# Nanobody variants against a glucose-1-phosphate thymidylyltransferase

The starting design is a 119-residue nanobody modelled against glucose-1-phosphate thymidylyltransferase from Verrucomicrobiales, possibly a single domain of the enzyme. All structures and binding effects described here are computed, not measured.

Target sequence: MACSRQANPFKSMSLWPLPSSHDELHVAGRHLSEWETALGEFFSPKFPWDLLDINEKIMASITDWPGQDTIQMGEGAEVIVGEGTKILPGVFIEGRIIIGKNCKIGPNCYLRGSTSIGDNCHVGQGVEIKNSILCDGASVGHLSYVGDSYIGPKANFGAGTITSNLRHDGTNHRSTVAGNLVDTGRRKFGAIIGADVHTGINTSLYPGRKLGPGTSTLPGEIVSHDIHES

Starting nanobody: QVQLVESGGGLVQAGGTLKLSCAASGSISSLFNMAWYRQAPGKQRELVASIFSDGIIIYADSVKGRFTISKDNAENTLYLRMNSLKPEDTAVYYCKAVRKRGSTFDEYWGQGTQVTVSS

Predicted starting complex, target first:
């Protein structure tokens, strides 16, 4: 932290269920503390879902995309792949994708939209990730759809975990913050997943749900409300 | 301790070009990030362009396509080439540098250089 100033917008708002330490949070290929210092007021999330919007904006601003010869890419797709990451056969990419270091990606997975994956992550067979952020150590290993979601450090999705991202009535998602419903301004919003969350196989997440750090779901659970740590 | 000195500002007609320089007192190759900010009269200071040590470059929407940030590690200098200047670009332009030391960050600012774009 710089000695001359103590301006940290995160101190005025809680990003629950995400960790309070911004060194553990990831957006567009970097930890939040790095963005906060480099960009100042340009990087000012107020709510946890704001990180999805910021991810999209930052990724749209990146001009240098080295690419990767081993990944099949749709028209106009762009990718950055970190050192030590293994890309297995059948990975297909659309949109702008950042993958960190030492990940295992594939086989047969689909990454699209503005999606960033941190370090030491696993994205396995039959997984689709769209417009989402996976923090370091997150694992989405089998047969899952993750859309418009923020996945916290070391979270582990049981096989077949599905995020839903659109309300049945088509209206904007609302989210509970300190007991009050807040209009997120988003028509599509999946889940915000705290650190070390473990979902049981075939967990279904209602749109916009937040899961507190260290919590879990049972196999086949339908998550219709936020889950708070006990 | 890094000292930053901006230069290259001045008066220019709309549609013109300027190149700003920011000379650093020490090596910039090890700096985490360098950036240009600007502050117009009566407005808050805003990001213009930012360049990270790994080469990632970010531009504000208002300057994208017109401005180019770059650096020369051998000369320890950050640049901002400004094309197609508009009166709205009139501001004091500041150079910023960030050094990362483990989990902490040190910020350094220059004194600024005036850019005035006449219609």
């Amino acid at each position: 932290m710089a000695c001359s100033r103590q301006a940290n917008p995160f101190k005025s708002m809680s990003l629950w269920p995400l960790p309070s330490s911004h060194d553990e949070l990831h957006v567009a290929g970097r930890h939040l503390s790095e963005w906060e210092t480099a960009l100042g007021e340009f990087f000012s999330p107020k709510f946890p879902w704001d990180l999805l919007d910021i991810n999209e904006k930052i990724m749209a601003s990146i001009t240098d995309w080295p690419g990767q010869d081993t990944i099949q890419m749709g028209e106009g797709a762009e990718v950055i792949v970190g050192e030590g990451t293994k890309i297995l056969p059948g990975v297909f990419i659309e949109g702008r994708i950042i993958i960190g270091k030492n990940c295992k990606i594939g086989p047969n997975c689909y990454l699209r939209g503005s999606t960033s994956i941190g370090d030491n992550c696993h994205v396995g067979q039959g997984v689709e990730i769209k417009n989402s952020i996976l923090c370091d150590g997150a694992s989405v290993g089998h047969l899952s759809y993750v859309g418009d979601s923020y996945i916290g450090p070391k979270a582990n999705f049981g096989a077949g975990t599905i995020t839903s991202n659109l309300r049945h009535d088509g209206t904007n998602h609302r989210s509970t913050v300190a007991g009050n419903l807040v209009d997120t301004g988003r028509r599509k919003f999946g889940a915000i997943i705290g650190a070390d969350v473990h979902t049981g196989i075939n967990t279904s997440l209602y749109p916009g749900r937040k899961l507190g750090p260290g919590t879990s779901t049972l196999p086949g659970e339908i998550v219709s409300h936020d889950i708070h740590e006990s | 301790q890094v000292q930053l000195v901006e230069s290259g500002g001045g008066l220019v007609q709309a549609g013109g070009t300027l190149k700003l320089s920011c000379a650093a007192s020490g090596s910039i190759s090890s700096l985490f990030n360098m950036a240009w900010y600007r502050q117009a009269p009566g407005k808050q200071r805003e990001l213009v362009a930012s360049i990270f040590s790994d080469g990632i470059i970010i531009y504000a929407d208002s300057v994208k396509g017109r401005f180019t940030i770059s650096k020369d590690n051998a000369e320890n200098t950050l640049y901002l080439r400004m094309n197609s200047l508009k009166p709205e670009d009139t501001a004091v332009y500041y150079c910023k540098a960030v050094r990362k030391r483990g989990s902490t960050f040190d910020e350094y600012w220059g004194q600024g250089t005036q850019v005035t774009v006449s219609s």

Numbering is sequential along each chain. The nanobody sits on the target helix spanning S33 to L39. Binder F32, N33, F52, V98 and F105 pack along it, while binder Y37 and K96 hydrogen-bond to its backbone. Binder I56 and I58 reach target I62 and S61, respectively. Salt bridges join binder D54 to target R30 and binder K100 to target E34.

Every substitution is in the binder, and each variant is compared with the parent sequence, the best design so far.

## Variant 1: S50A/S103T/F105P

Binder S50 grazes target A38 and L39, S103 grazes target D23, and F105 packs against target S33, E34 and T37. The result is a large predicted loss, with no reliable pose. Proline removes the aromatic ring and constrains CDR3, a plausible but unisolated cause.

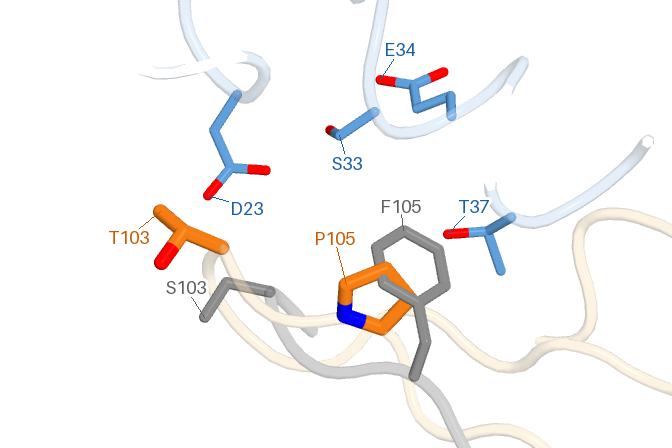
F105P and S103T near target D23, S33, E34 and T37, with old side chains gray, new ones orange and target residues blue. Here and below, any dashes link polar atoms that lie close in one sampled model; only those that persist from model to model count as bonds in the text.

## Variant 2: F32Y/I58V/F105H

Binder F32 rests on target E34, I58 on target W35 and S61, and F105 on the helix. Predicted affinity is much lower, and no placement is convincing. Both rings beside target E34 become more polar, which may weaken their packing.

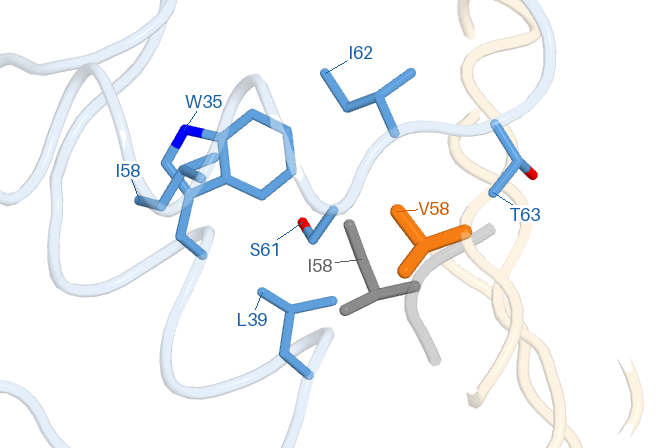
I58V among target W35, L39, I58, S61, I62 and T63.

## Variant 3: N33I/I56F/V98E

Binder N33, I56 and V98 contact target A38, I62 and T37, respectively. The combination is predicted to destabilize the complex severely and yields no trustworthy pose. One possible cost is a charge placed where valine supplied nonpolar packing.

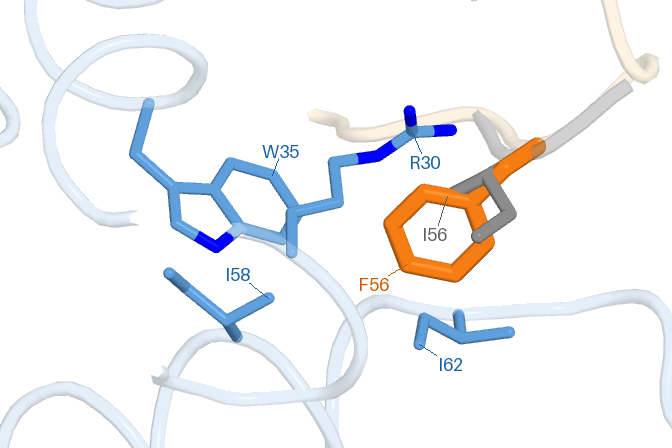
I56F, laid onto the parent's pose, with target R30, W35, I58 and I62.

## Variant 4: S50F/F52D/D106F

Binder F52 packs against target R30, W35 and A38. Binder S50 brushes target A38 and L39, and D106 brushes target A2. A large predicted loss follows, with the binding mode unresolved. Aspartate cannot replace a ring's packing, and phenylalanine may crowd binder position 50.

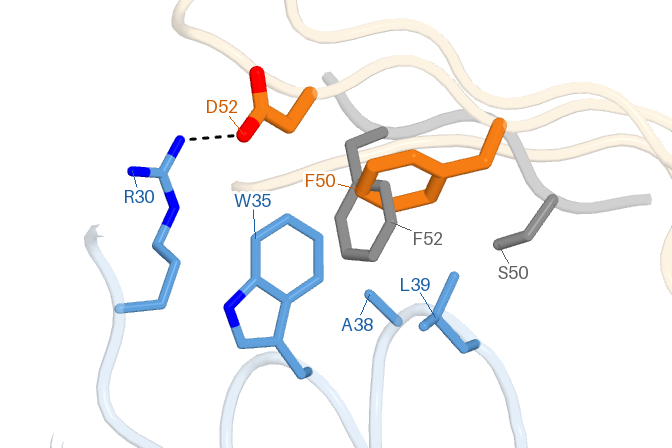
F52D and S50F beside target R30, W35, A38 and L39.

## Variant 5: I57R/K96L/K100Y

Binder I57 lightly touches target S61, I62 and T63. Binder K96 bonds to the backbone of target T37, and K100 pairs with target E34. Predicted affinity is far lower, without a dependable pose. Neither lysine replacement can make its predecessor's polar contact, though the arginine could also contribute.

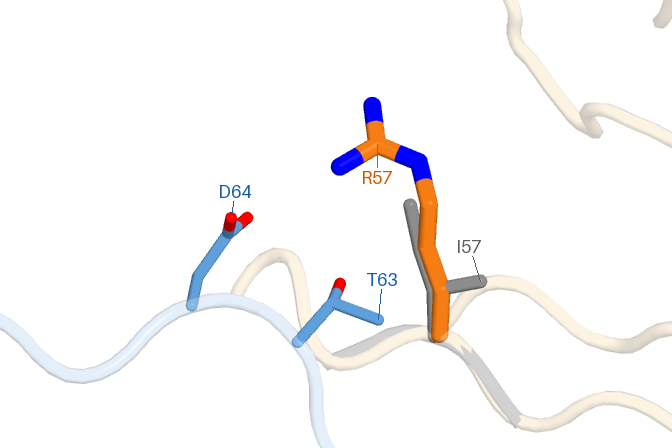
I57R, laid onto the parent's pose, near target T63 and D64.

## Variant 6: I58L

Binder I58 lies against target W35 and S61. Predicted affinity is essentially unchanged, and the parent sequence stays. Leucine keeps target W35 and trades S61 for target L39 and I58, suggesting that this largely hydrophobic patch accepts more than one shape.

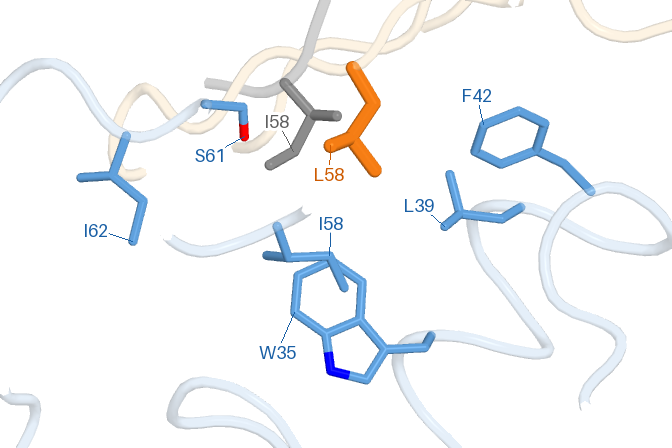
I58L with target W35, L39, F42, I58, S61 and I62.

## Variant 7: F32H/D54Q/F105S

Binder F32 and F105 both touch target E34, and D54 pairs with target R30. These substitutions are predicted to destabilize the complex greatly, leaving its geometry uncertain. Losing a charge pair and two phenylalanines together could explain this, but their shares are unknown.

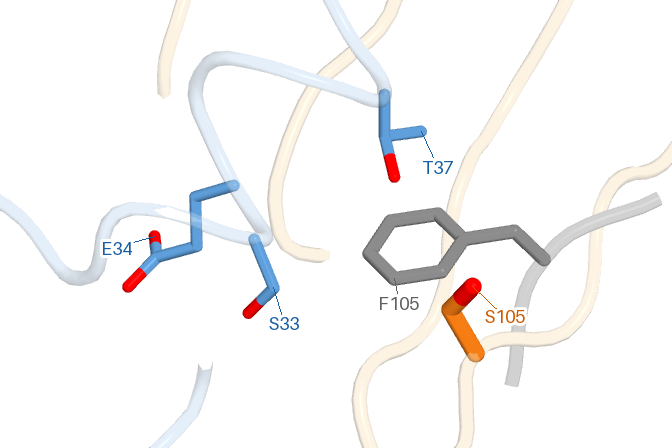
F105S beside target S33, E34 and T37.

## Variant 8: N33G

Binder N33 packs against target A38. This single substitution brings a large predicted loss, and no credible pose emerges. Glycine probably leaves a gap over the small alanine and may also loosen CDR1.

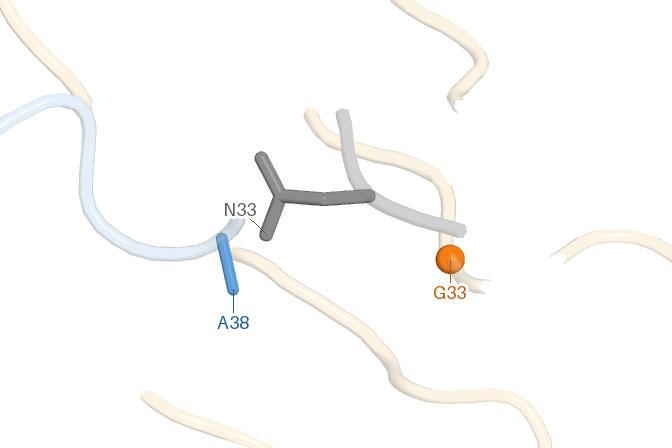
N33G opposite target A38.

## Variant 9: N33G/S50L/G55V

Binder N33 meets target A38, S50 skims target A38 and L39, and G55 skims target D64. Predicted affinity is much lower, again without a reliable placement. N33G alone already does this, so the other substitutions offer no evident rescue and cannot be judged individually.

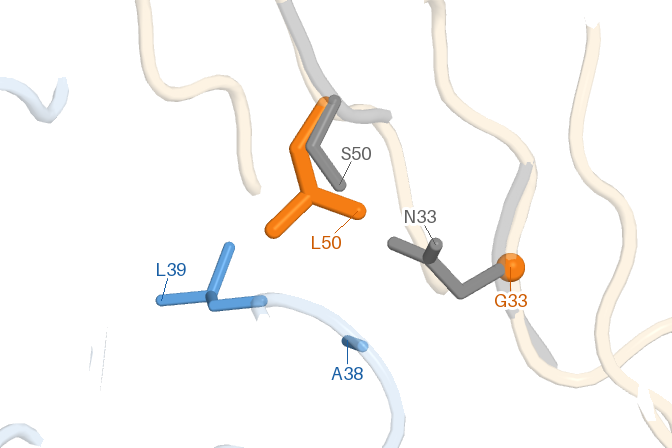
S50L and N33G, laid onto the parent's pose, with target A38 and L39.

## Variant 10: I58T

Binder I58 contacts target W35 and S61. There is no appreciable predicted gain or loss, so the parent sequence is kept. Threonine packs against target L39, S61 and I62. Binder S50 replaces Y37 in bonding to the backbone of target A38, while binder L47 and K100 gain packing on target L39 and E34. These exchanges apparently balance out.

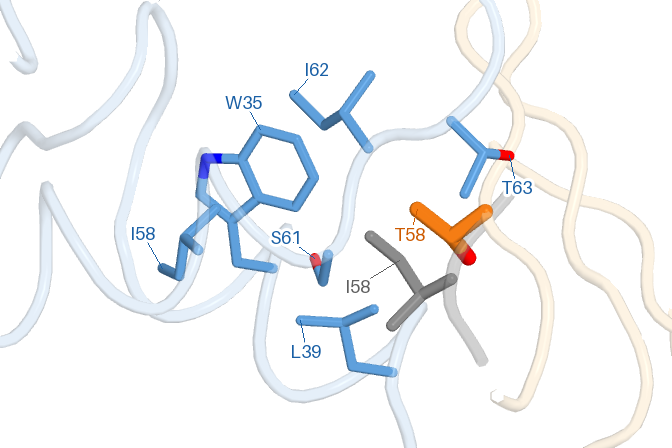
I58T among target W35, L39, I58, S61, I62 and T63.

## Variant 11: N33Y/Y59K/F105W

Binder N33 touches target A38, Y59 grazes target S61, and F105 covers target S33, E34 and T37. The outcome is a clear predicted loss.

The pose shifts. Binder Y33 packs on target T37 and A38 and bonds to the T37 backbone, while binder K59 and I57 form backbone hydrogen bonds with target T63 and D64. However, binder W105 retains only target E34, and binder Y37 loses its bond. The larger rings may displace the nanobody along the helix.

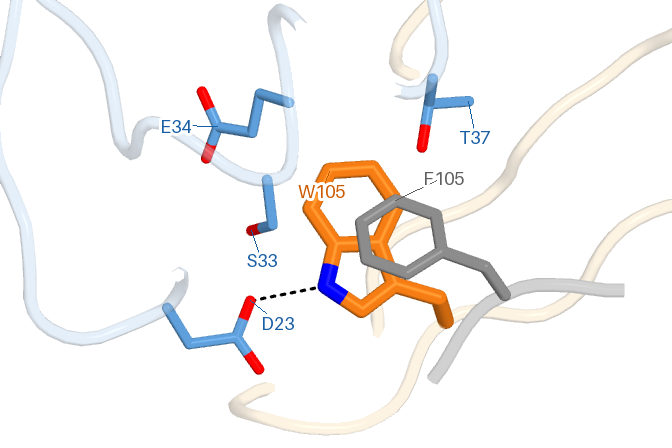
F105W near target D23, S33, E34 and T37.

## Variant 12: I57S

Binder I57 makes only glancing contact with target S61, I62 and T63. Predicted affinity is much higher, and this variant becomes the parent sequence.

Binder S57 forms a backbone-to-backbone hydrogen bond with target T63, perhaps because a small polar side chain lets CDR2 settle against the loop. Binder I56 loses its packing on target I62. Binder Y37, L47, S50 and K100 rearrange their contacts as in the neutral variant 10, so those changes alone are unlikely to explain the gain.

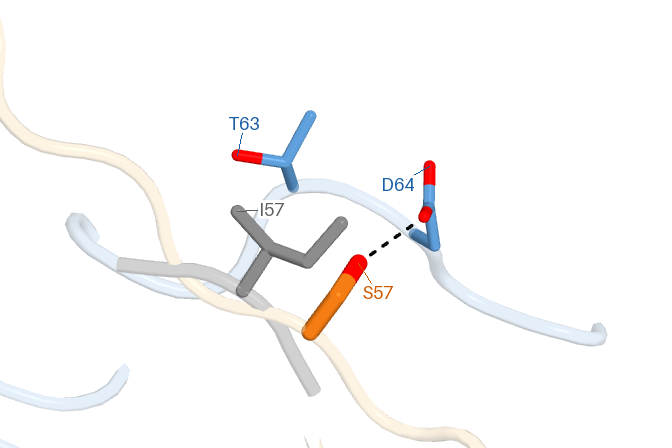
I57S beside target T63 and D64.

## Variant 13: F52Q

Binder F52 packs across target R30, W35 and A38. Replacing it is predicted to destabilize the complex sharply. Glutamine hydrogen-bonds to and packs against target R30 but abandons W35 and A38. Binder F32 gains contact with target T37, while binder K96 loses its bond there. A polar contact seemingly cannot repay the ring's broad hydrophobic coverage.

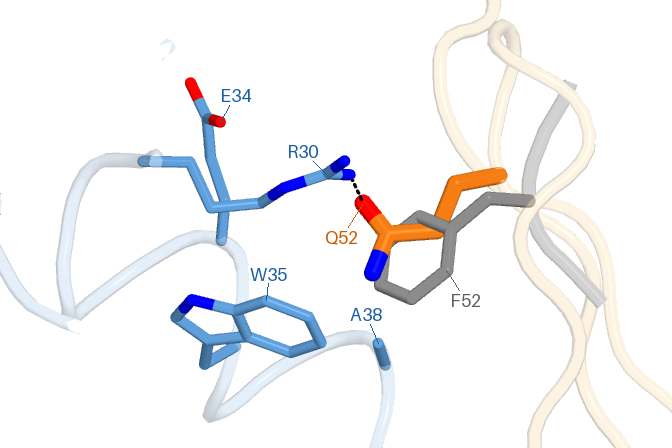
F52Q with target R30, E34, W35 and A38.

## Variant 14: N33L/I58V/S103G

Binder N33 contacts target A38, and S103 brushes target D23. Binder I58 now touches target W35, L39, S61 and I62. The trio gives a clear predicted gain and joins I57S in the parent sequence.

Binder L33 covers target T37 and A38, V58 packs on target A38, L39 and I62, and G103 still only brushes target D23. Binder S50 and I56 gain packing on target A38 and P66, while binder K96 loses its bond. Closer nonpolar packing around target A38 is a plausible reason, although no substitution is isolated.

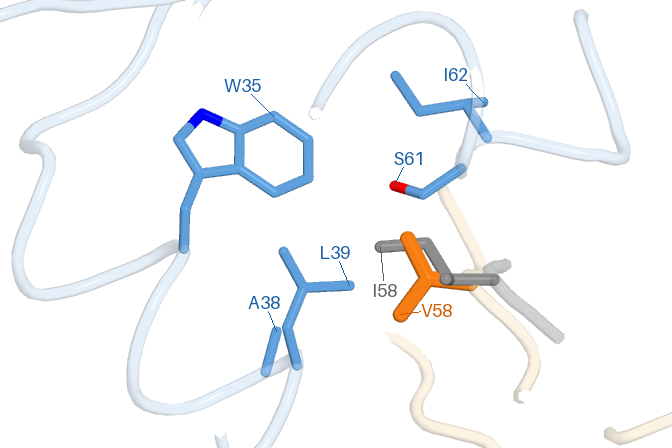
I58V with target W35, A38, L39, S61 and I62.

## Variant 15: L33Q/F52A/F105Y

Binder L33 covers target T37 and A38, F52 spans target R30, E34, W35 and A38, and F105 lies along the same helix. Predicted affinity is far lower, and the nanobody cannot be placed with confidence. Removing the F52 ring is a likely contributor, given variant 13.

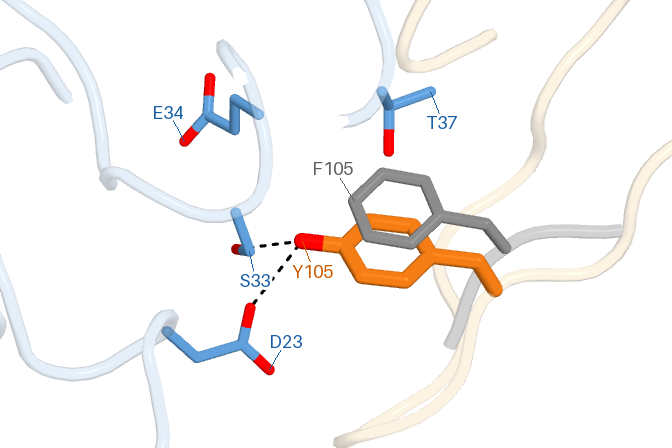
F105Y near target D23, S33, E34 and T37.

## Variant 16: V58E/K100V/F105M

Binder V58 packs on target A38, L39 and I62, K100 forms salt bridges with target D23 and E34, and F105 touches target S33, E34 and T37. This variant shows a large predicted loss.

The pose is different: binder E58 meets target F42, V100 meets target W35 and I62, and M105 meets target R30, W35 and A38. Removing the salt bridges and introducing charge at a hydrophobic patch may both disfavor the parent's orientation.

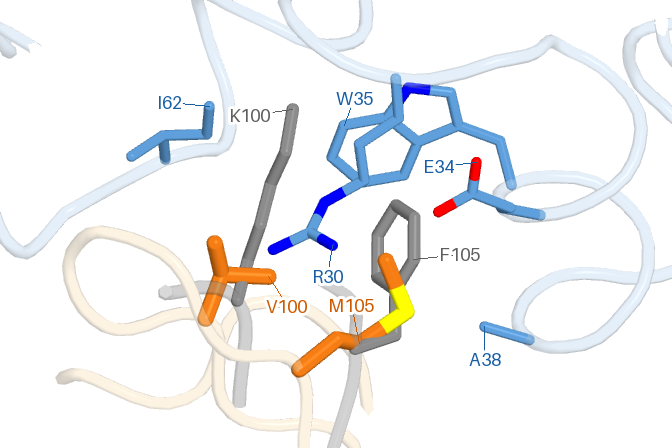
F105M and K100V with target R30, E34, W35, A38 and I62, the parent binder laid onto the new pose.

## What the predictions favor

The best design is variant 14, carrying N33L/I57S/I58V/S103G. Its predicted affinity is much higher than that of the start, and its modelled interface is moderately confident.

Final nanobody: QVQLVESGGGLVQAGGTLKLSCAASGSISSLFLMAWYRQAPGKQRELVASIFSDGISVYADSVKGRFTISKDNAENTLYLRMNSLKPEDTAVYYCKAVRKRGGTFDEYWGQGTQVTVSS

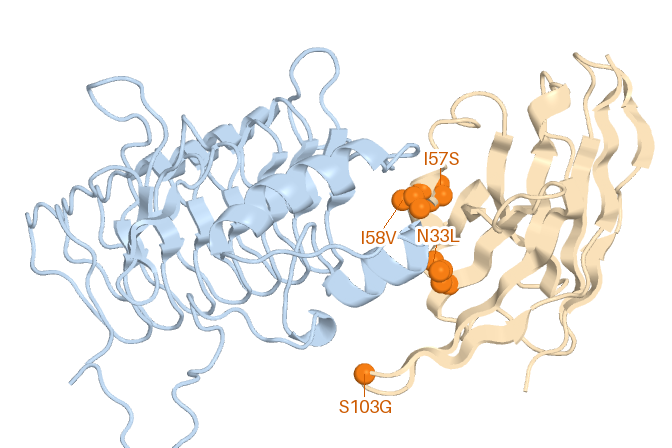
The final complex, with the target pale blue, the binder pale orange and side chains that differ from the start as orange spheres.

The predictions favor nonpolar coverage of the target helix, especially W35, T37, A38 and L39. Binder positions 52 and 33 have the most direct support: phenylalanine suits the first, and the second needs a side chain, with leucine in the best design. Binder position 58 is more permissive, accommodating isoleucine, leucine, threonine or valine. Small serine is favored at binder position 57, where it finally hydrogen-bonds to target D64, and binder S50 bonds to the backbone of target A38.

Binder F32, V98 and F105 are worth keeping on the helix, as are binder D54 opposite target R30 and binder K100 opposite target D23 and E34. Every variant altering these five shows a predicted loss, though always alongside other substitutions. The hydrogen bonds from binder Y37 and K96 appear dispensable.

The clearest things to avoid are glycine at binder position 33 and giving up the ring at 52. More tentatively, the predictions disfavor acidic side chains at binder packing positions 58 and 98 and bulky ones at 50.